Biochemist: The target is the heme utilization carrier protein HutX from Desulfovibrio.

Target sequence: MSDFVQVVRQKVTENPSVMLMSLAKELGRPEADVVAALPDEMRVRVSKNDFGAIWAAMTGWESCTFITIGCGGVVEVEGKLPQGNFMHGMFNLTDKQCPLGGHLFINRLEHIWFVSKPFFNKESHSVQFFDAAGDQMFAVYLGRNEQREIIPSVKEAYMHMRSEFAV

Starting binder sequence: MSARERALDDIQIAISMRRFRDAVGEELSDLLMSLLDRVFASGGRDREALRVLSEAIELAQRGDEERAKRLLRAYERARRRR

Structural biologist: Every structure and outcome we discuss is a computed prediction, with no experimental measurement behind it.

Biochemist: Should the first step, M17T, be considered a downgrade from the starting binder?

Structural biologist: No, a predicted upgrade, and it becomes the parent sequence. In this binder loop, methionine touches target V74, while threonine also reaches target E76. A small polar side chain may suit that acidic neighbour better.

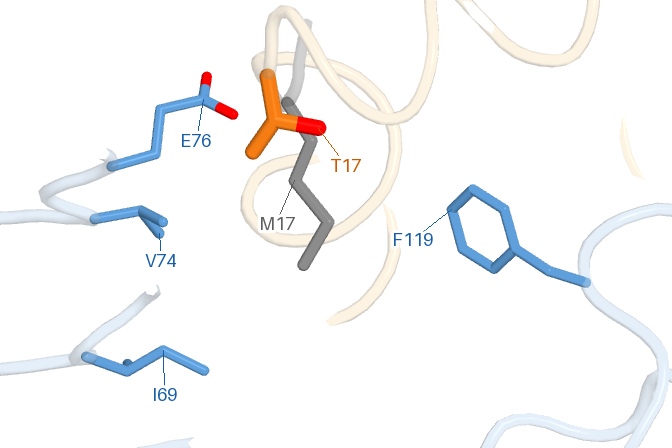
M17T near target I69, V74, E76 and F119, with the old side chain gray, the new orange and target residues blue. Each close-up shows one of several predicted models, with close polar atoms joined by dashes; only those that persist from model to model count as bonds in the text.

Biochemist: How does D10A+E26D+R51E+E65Y alter recognition of the target?

Structural biologist: Predicted recognition improves, and all four edits carry forward. In helix 1, A10 gives up aspartate's salt bridge to target K25 and hydrogen bond to S22, but gains target M19. In helix 5, Y65 trades a salt bridge with target K122 for hydrogen bonds to K122 and the F120 backbone. Binder positions 26 and 51 make no lasting contact, though no edit can be credited individually.

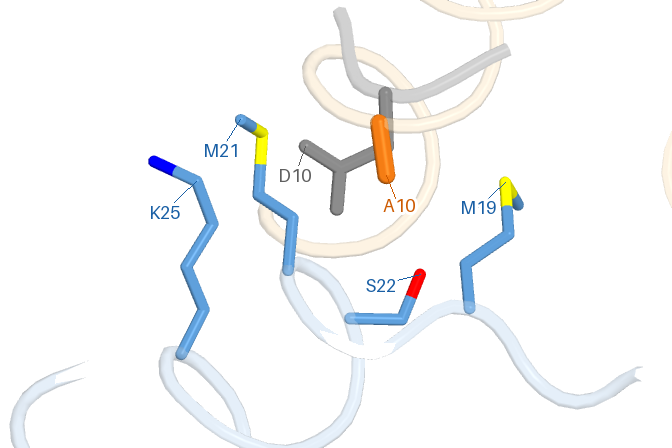
D10A beside target M19, M21, S22 and K25.

Biochemist: Is D9E+I11Y+I13F+A60V predicted to strengthen or weaken binding?

Structural biologist: To weaken it greatly, so the parent stays. The new helix 1 rings add contacts, but binder V24 and I57 lose target F120, and position 9 loses its salt bridge to target K25. The added bulk may disturb the fit around F120.

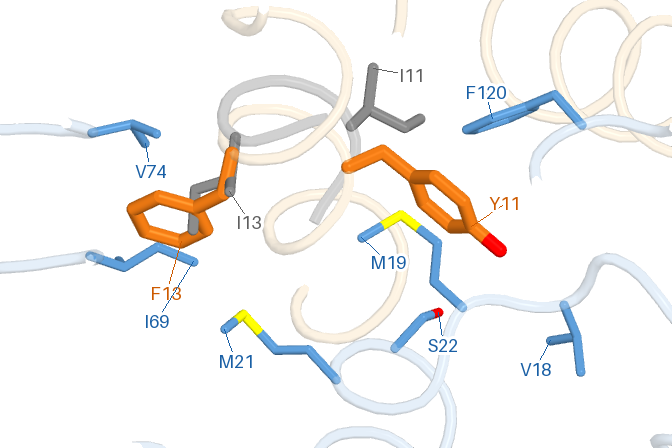
I13F and I11Y with target V18, M19, M21, S22, I69, V74 and F120.

Biochemist: What does A10S+I11Y+T17S+Y65F do to predicted binding?

Structural biologist: Decline, and a steep one. Binder S10 hydrogen-bonds to target S22 but leaves M19, while binder F65 lacks the hydroxyl for tyrosine's hydrogen bonds. Binder S17 only grazes target E76, and the binder's R19 loses its bonds to target E76 and S124.

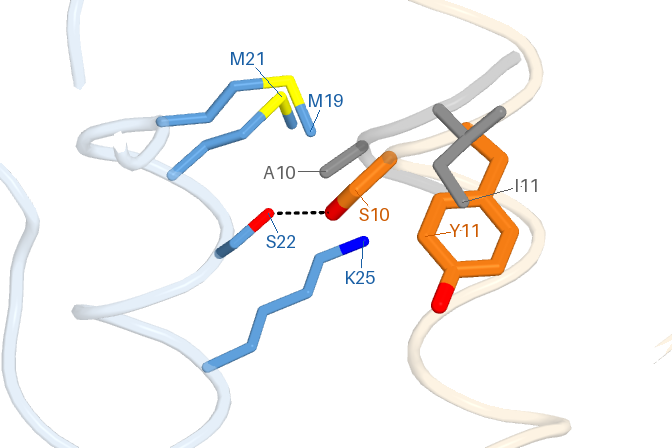
A10S and I11Y near target M19, M21, S22 and K25.

Biochemist: Would one anticipate R4A+A7N+F40L binding less well than the parent sequence?

Structural biologist: No, better binding is expected, and this becomes the parent. Binder positions 4 and 40 stay clear of the target, N7 brushes target S22, and binder R6 switches from packing against target K25 to a backbone hydrogen bond. These contacts don't clearly explain the gain.

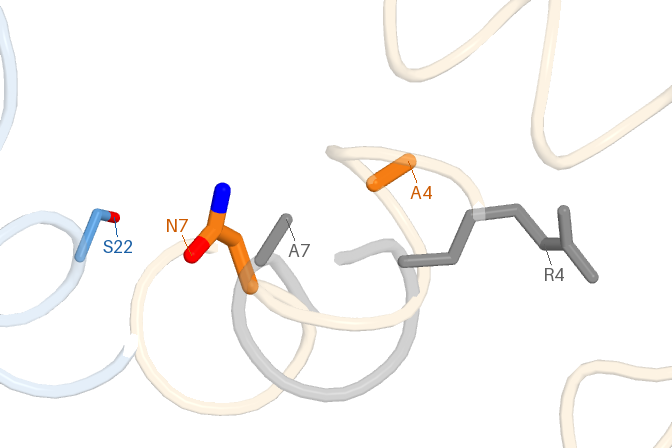
A7N and R4A with target S22.

Biochemist: After R62N, does binding go down?

Structural biologist: No, predicted binding stays level, and the edit is left out. This helix 4 position seems peripheral: arginine skims target N121, and asparagine skims both N15 and N121.

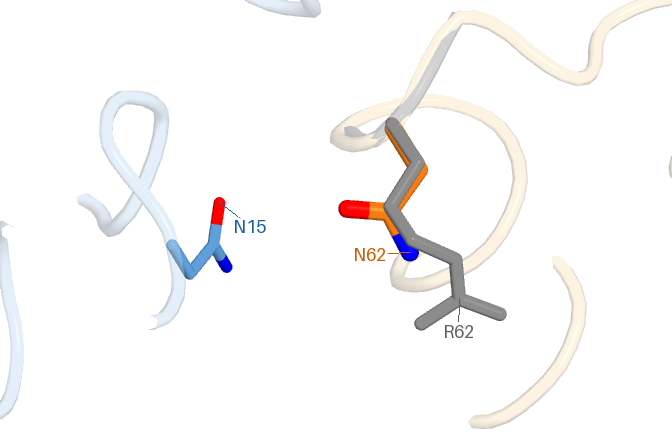
R62N near target N15.

Biochemist: Is R6W+T17S+S54A a downgrade from the parent sequence?

Structural biologist: Yes, a predicted downgrade. Binder W6 rests against target K25 and E26 without the old backbone bond, and position 54 makes no steady contact. As in the earlier step containing T17S, the loop loosens from target E76 and binder R19 loses its backbone bond there, so threonine may help seat this segment.

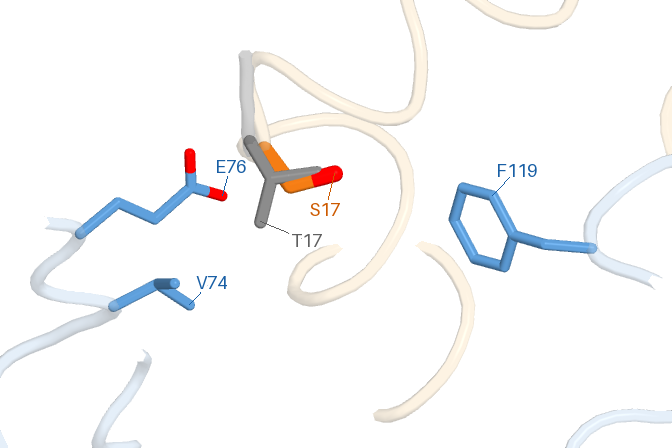
T17S beside target V74, E76 and F119.

Biochemist: How does D9Q+R18V+F20W+Y65Q change recognition?

Structural biologist: Modelled recognition worsens sharply. In helix 2, V18 forfeits the salt bridge to target E78, and W20 keeps target F120 but loses F119. Binder Q65 loses tyrosine's hydrogen bonds. A new bond from binder Q9 to target K25 apparently cannot compensate.

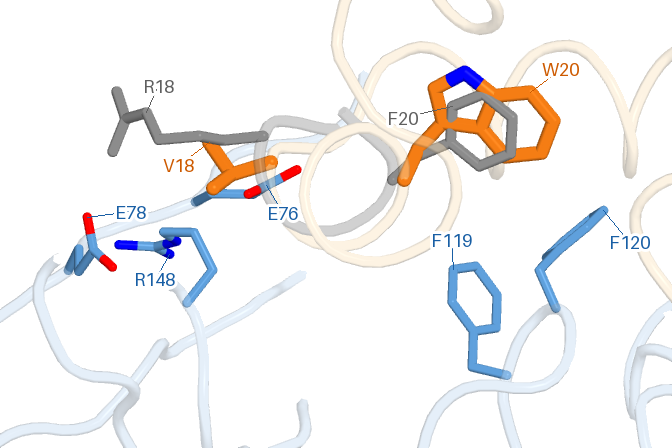
R18V and F20W with target E76, E78, F119, F120 and R148.

Biochemist: Should R6K+I11K+Y65H strengthen or weaken binding?

Structural biologist: It is predicted to weaken it considerably. Binder K6 loses the backbone bond to target K25, and binder K11 finds no stable partner. At position 65, histidine merely brushes target F120, perhaps too short to reproduce tyrosine's bonds.

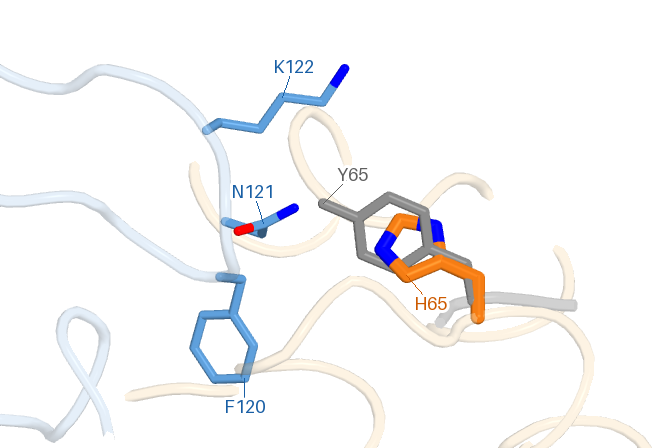
Y65H near target F120, N121 and K122.

Biochemist: Give me a verdict on the effect of I13W+R19W+R62N+Y65Q.

Structural biologist: Decline, predicted to be large. Binder W13 keeps isoleucine's partners, but W19 loses target I67 and the bonds to E76 and S124, meeting target T65 and R144 instead. Binder Q65 again makes no steady contact, so the blame may be shared.

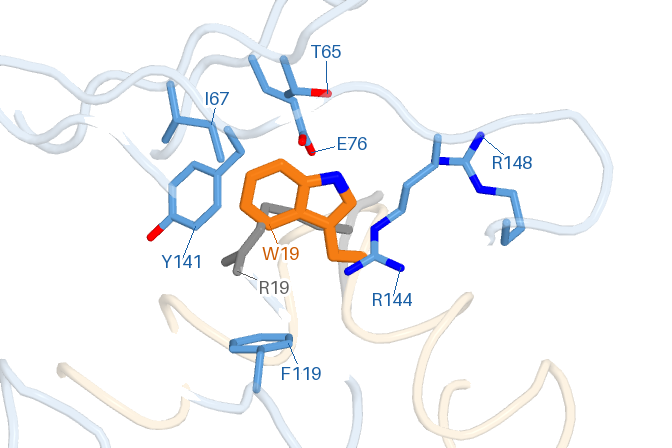
R19W among target T65, I67, E76, F119, Y141, R144 and R148.

Biochemist: Would you expect weaker binding from A23M?

Structural biologist: No, comparable binding is expected, and the parent stays. This helix 2 methionine keeps touching target F119 and K122 and adds R144, but loses the backbone bond to K122. Binder R18 also loses its salt bridge to target E78. Gains and losses may cancel.

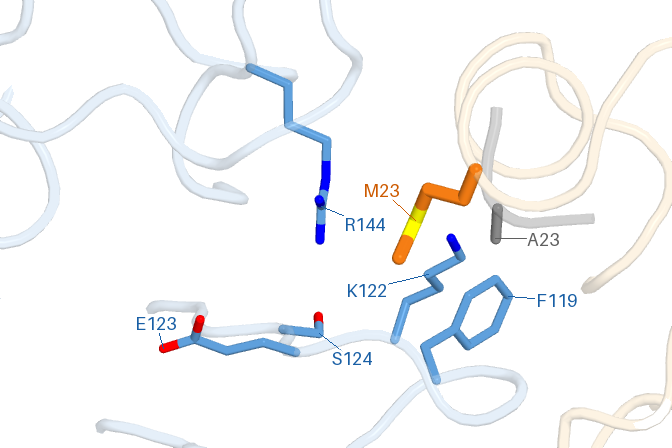
A23M with target F119, K122, E123, S124 and R144.

Biochemist: Does binding drop after A10F+I13V+T17N+Q61H?

Structural biologist: Yes, predicted binding drops a long way. Binder F10 exchanges target M19 for K25, and binder N17 only skims target E76. Binder V13 keeps its partners, while H61 loses the hydrogen bond to target N15. This step isolates no single cause.

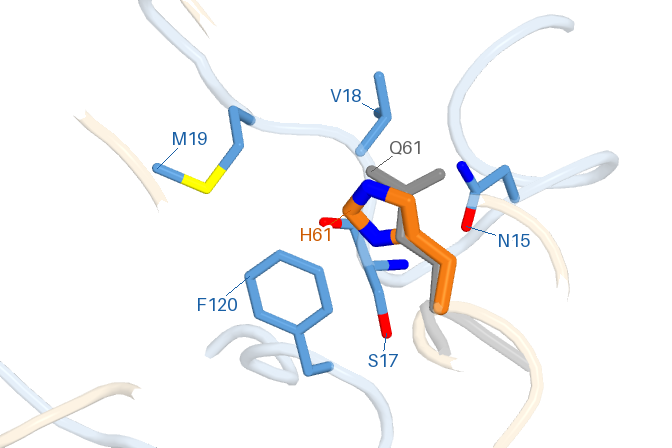
Q61H beside target N15, S17, V18, M19 and F120.

Biochemist: Should we count I11Y+R19W+I57F+G63Y as a downgrade?

Structural biologist: Yes, a large predicted one. Binder F57 adds target M19, and binder Y63 bonds to the backbone of target F120. However, binder Y11 has no steady partner, and W19 again loses the bonds to target E76 and S124. Extra aromatic contact need not mean a better fit.

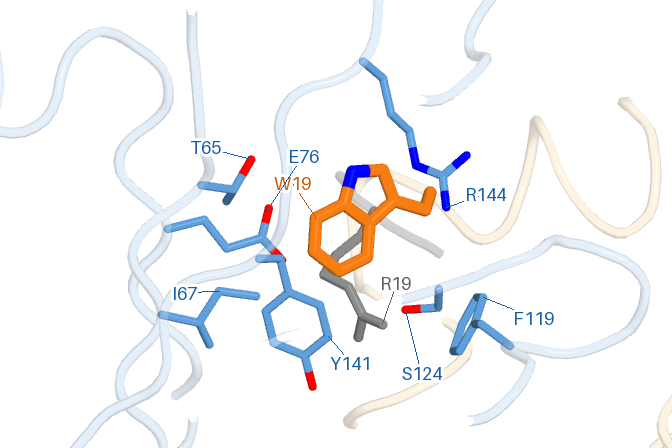
R19W with target T65, I67, E76, F119, S124, Y141 and R144.

Biochemist: What happens to recognition with A14I+F20Y+V24M+Q61L?

Structural biologist: Predicted recognition becomes far worse. No reliable bound arrangement emerges, so I cannot describe new contacts. All four original binder residues touch target F120, suggesting that the edits together disrupt its surroundings.

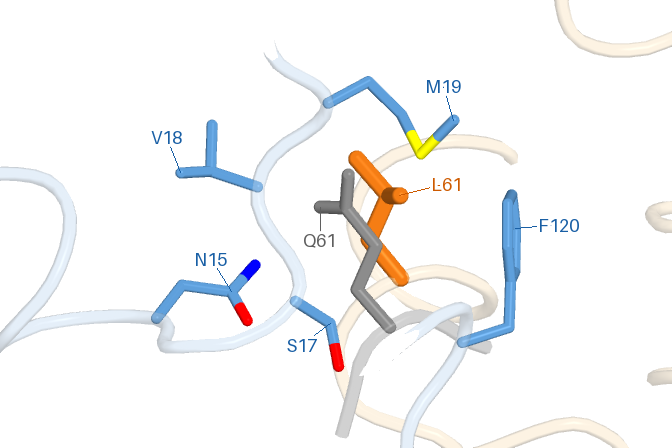
Q61L with target N15, S17, V18, M19 and F120.

Biochemist: Is I13T+Y75F+R81L predicted to strengthen or weaken binding?

Structural biologist: Neither, so the parent stays. Binder T13 touches target M21, I69 and V74 as isoleucine does, suggesting that a smaller branched residue suffices. The helix 5 edits make no lasting target contact.

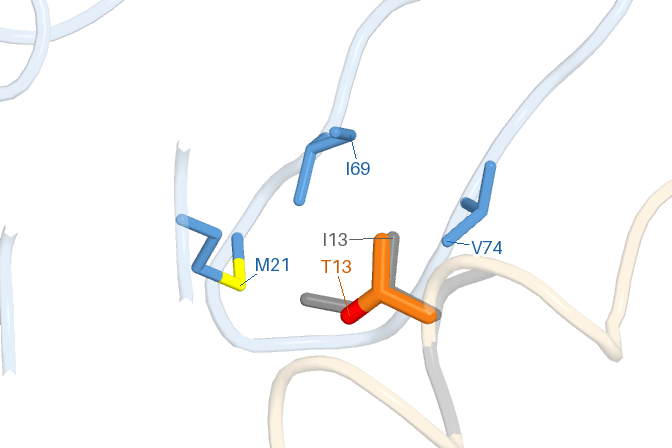
I13T against target M21, I69 and V74.

Biochemist: What is the binding consequence of R19L?

Structural biologist: None, as predicted, and the parent keeps arginine. Leucine loses target S124 and F119, but retains I67, Y141 and the backbone bond to E76, and adds T65. Packing and backbone placement may matter more here than charge.

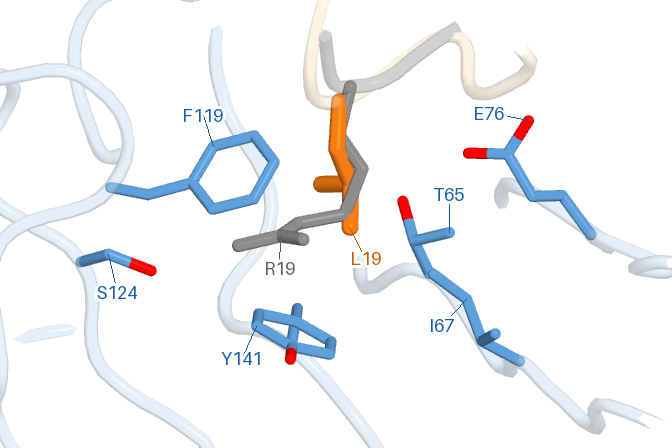
R19L among target T65, I67, E76, F119, S124 and Y141.

Biochemist: Would one anticipate R19L+F20M+A23Q binding less well?

Structural biologist: Yes, much weaker binding is expected. Binder M20 still touches target F119 and F120, and binder Q23 adds a bond to the target's F119 backbone, so the contacts offer little explanation. Since R19L alone is tolerated, suspicion falls on the other edits or the combination.

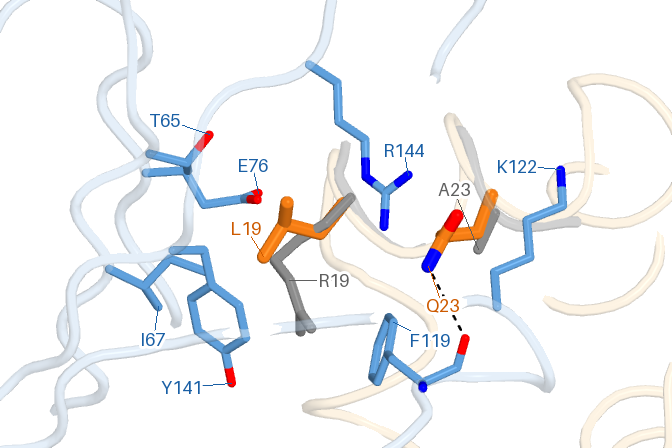
R19L and A23Q with target T65, I67, E76, F119, K122, Y141 and R144.

Biochemist: And with Q61N, does binding go down?

Structural biologist: No, predicted binding holds level, and the parent is unchanged. This shorter helix 4 amide preserves hydrogen bonds to target N15 and S17 and contact with F120, which probably explains the tolerance.

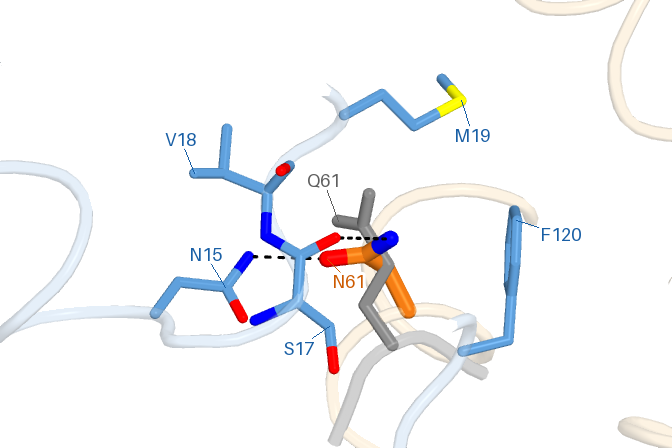
Q61N beside target N15, S17, V18, M19 and F120.

Biochemist: Which design is best overall?

Structural biologist: The one carrying R4A+A7N+D10A+M17T+E26D+F40L+R51E+E65Y. It is predicted to be far better than the start, with a confidently modelled interface.

Final sequence: MSAAERNLDAIQIAISTRRFRDAVGDELSDLLMSLLDRVLASGGRDREALEVLSEAIELAQRGDYERAKRLLRAYERARRRR

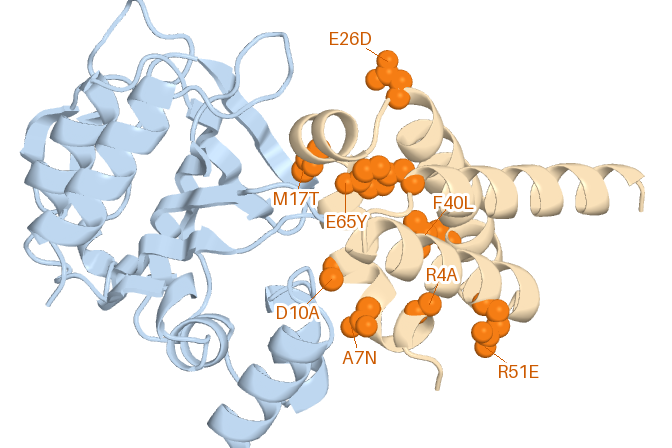
The whole final complex, with the target pale blue, the binder pale orange and side chains that differ from the start as orange spheres.

Biochemist: So what does this target want from a binder?

Structural biologist: The predictions favor a close, mostly nonpolar fit around target F120, supplied by binder A14, F20, V24, I57 and A60, with F20 and A23 covering target F119. Alongside, they favor an amide at binder position 61 for target N15 and S17, and tyrosine at binder position 65 for target K122 and the F120 backbone.

At target E76, they favor threonine at binder position 17 and backbone bonds from positions 18 and 19. Binder R18 pairs with target E78, while position 19 accepts arginine or leucine against target I67 and Y141. In helix 1, alanine at position 10 fits against target M19, M21 and S22, and position 13 accepts isoleucine or threonine.

They disfavor combinations that crowd target F120, put tryptophan at binder position 19, or replace binder I11, T17, F20 or Y65. Those warnings all come from steps with several edits, so each edit's own cost remains uncertain.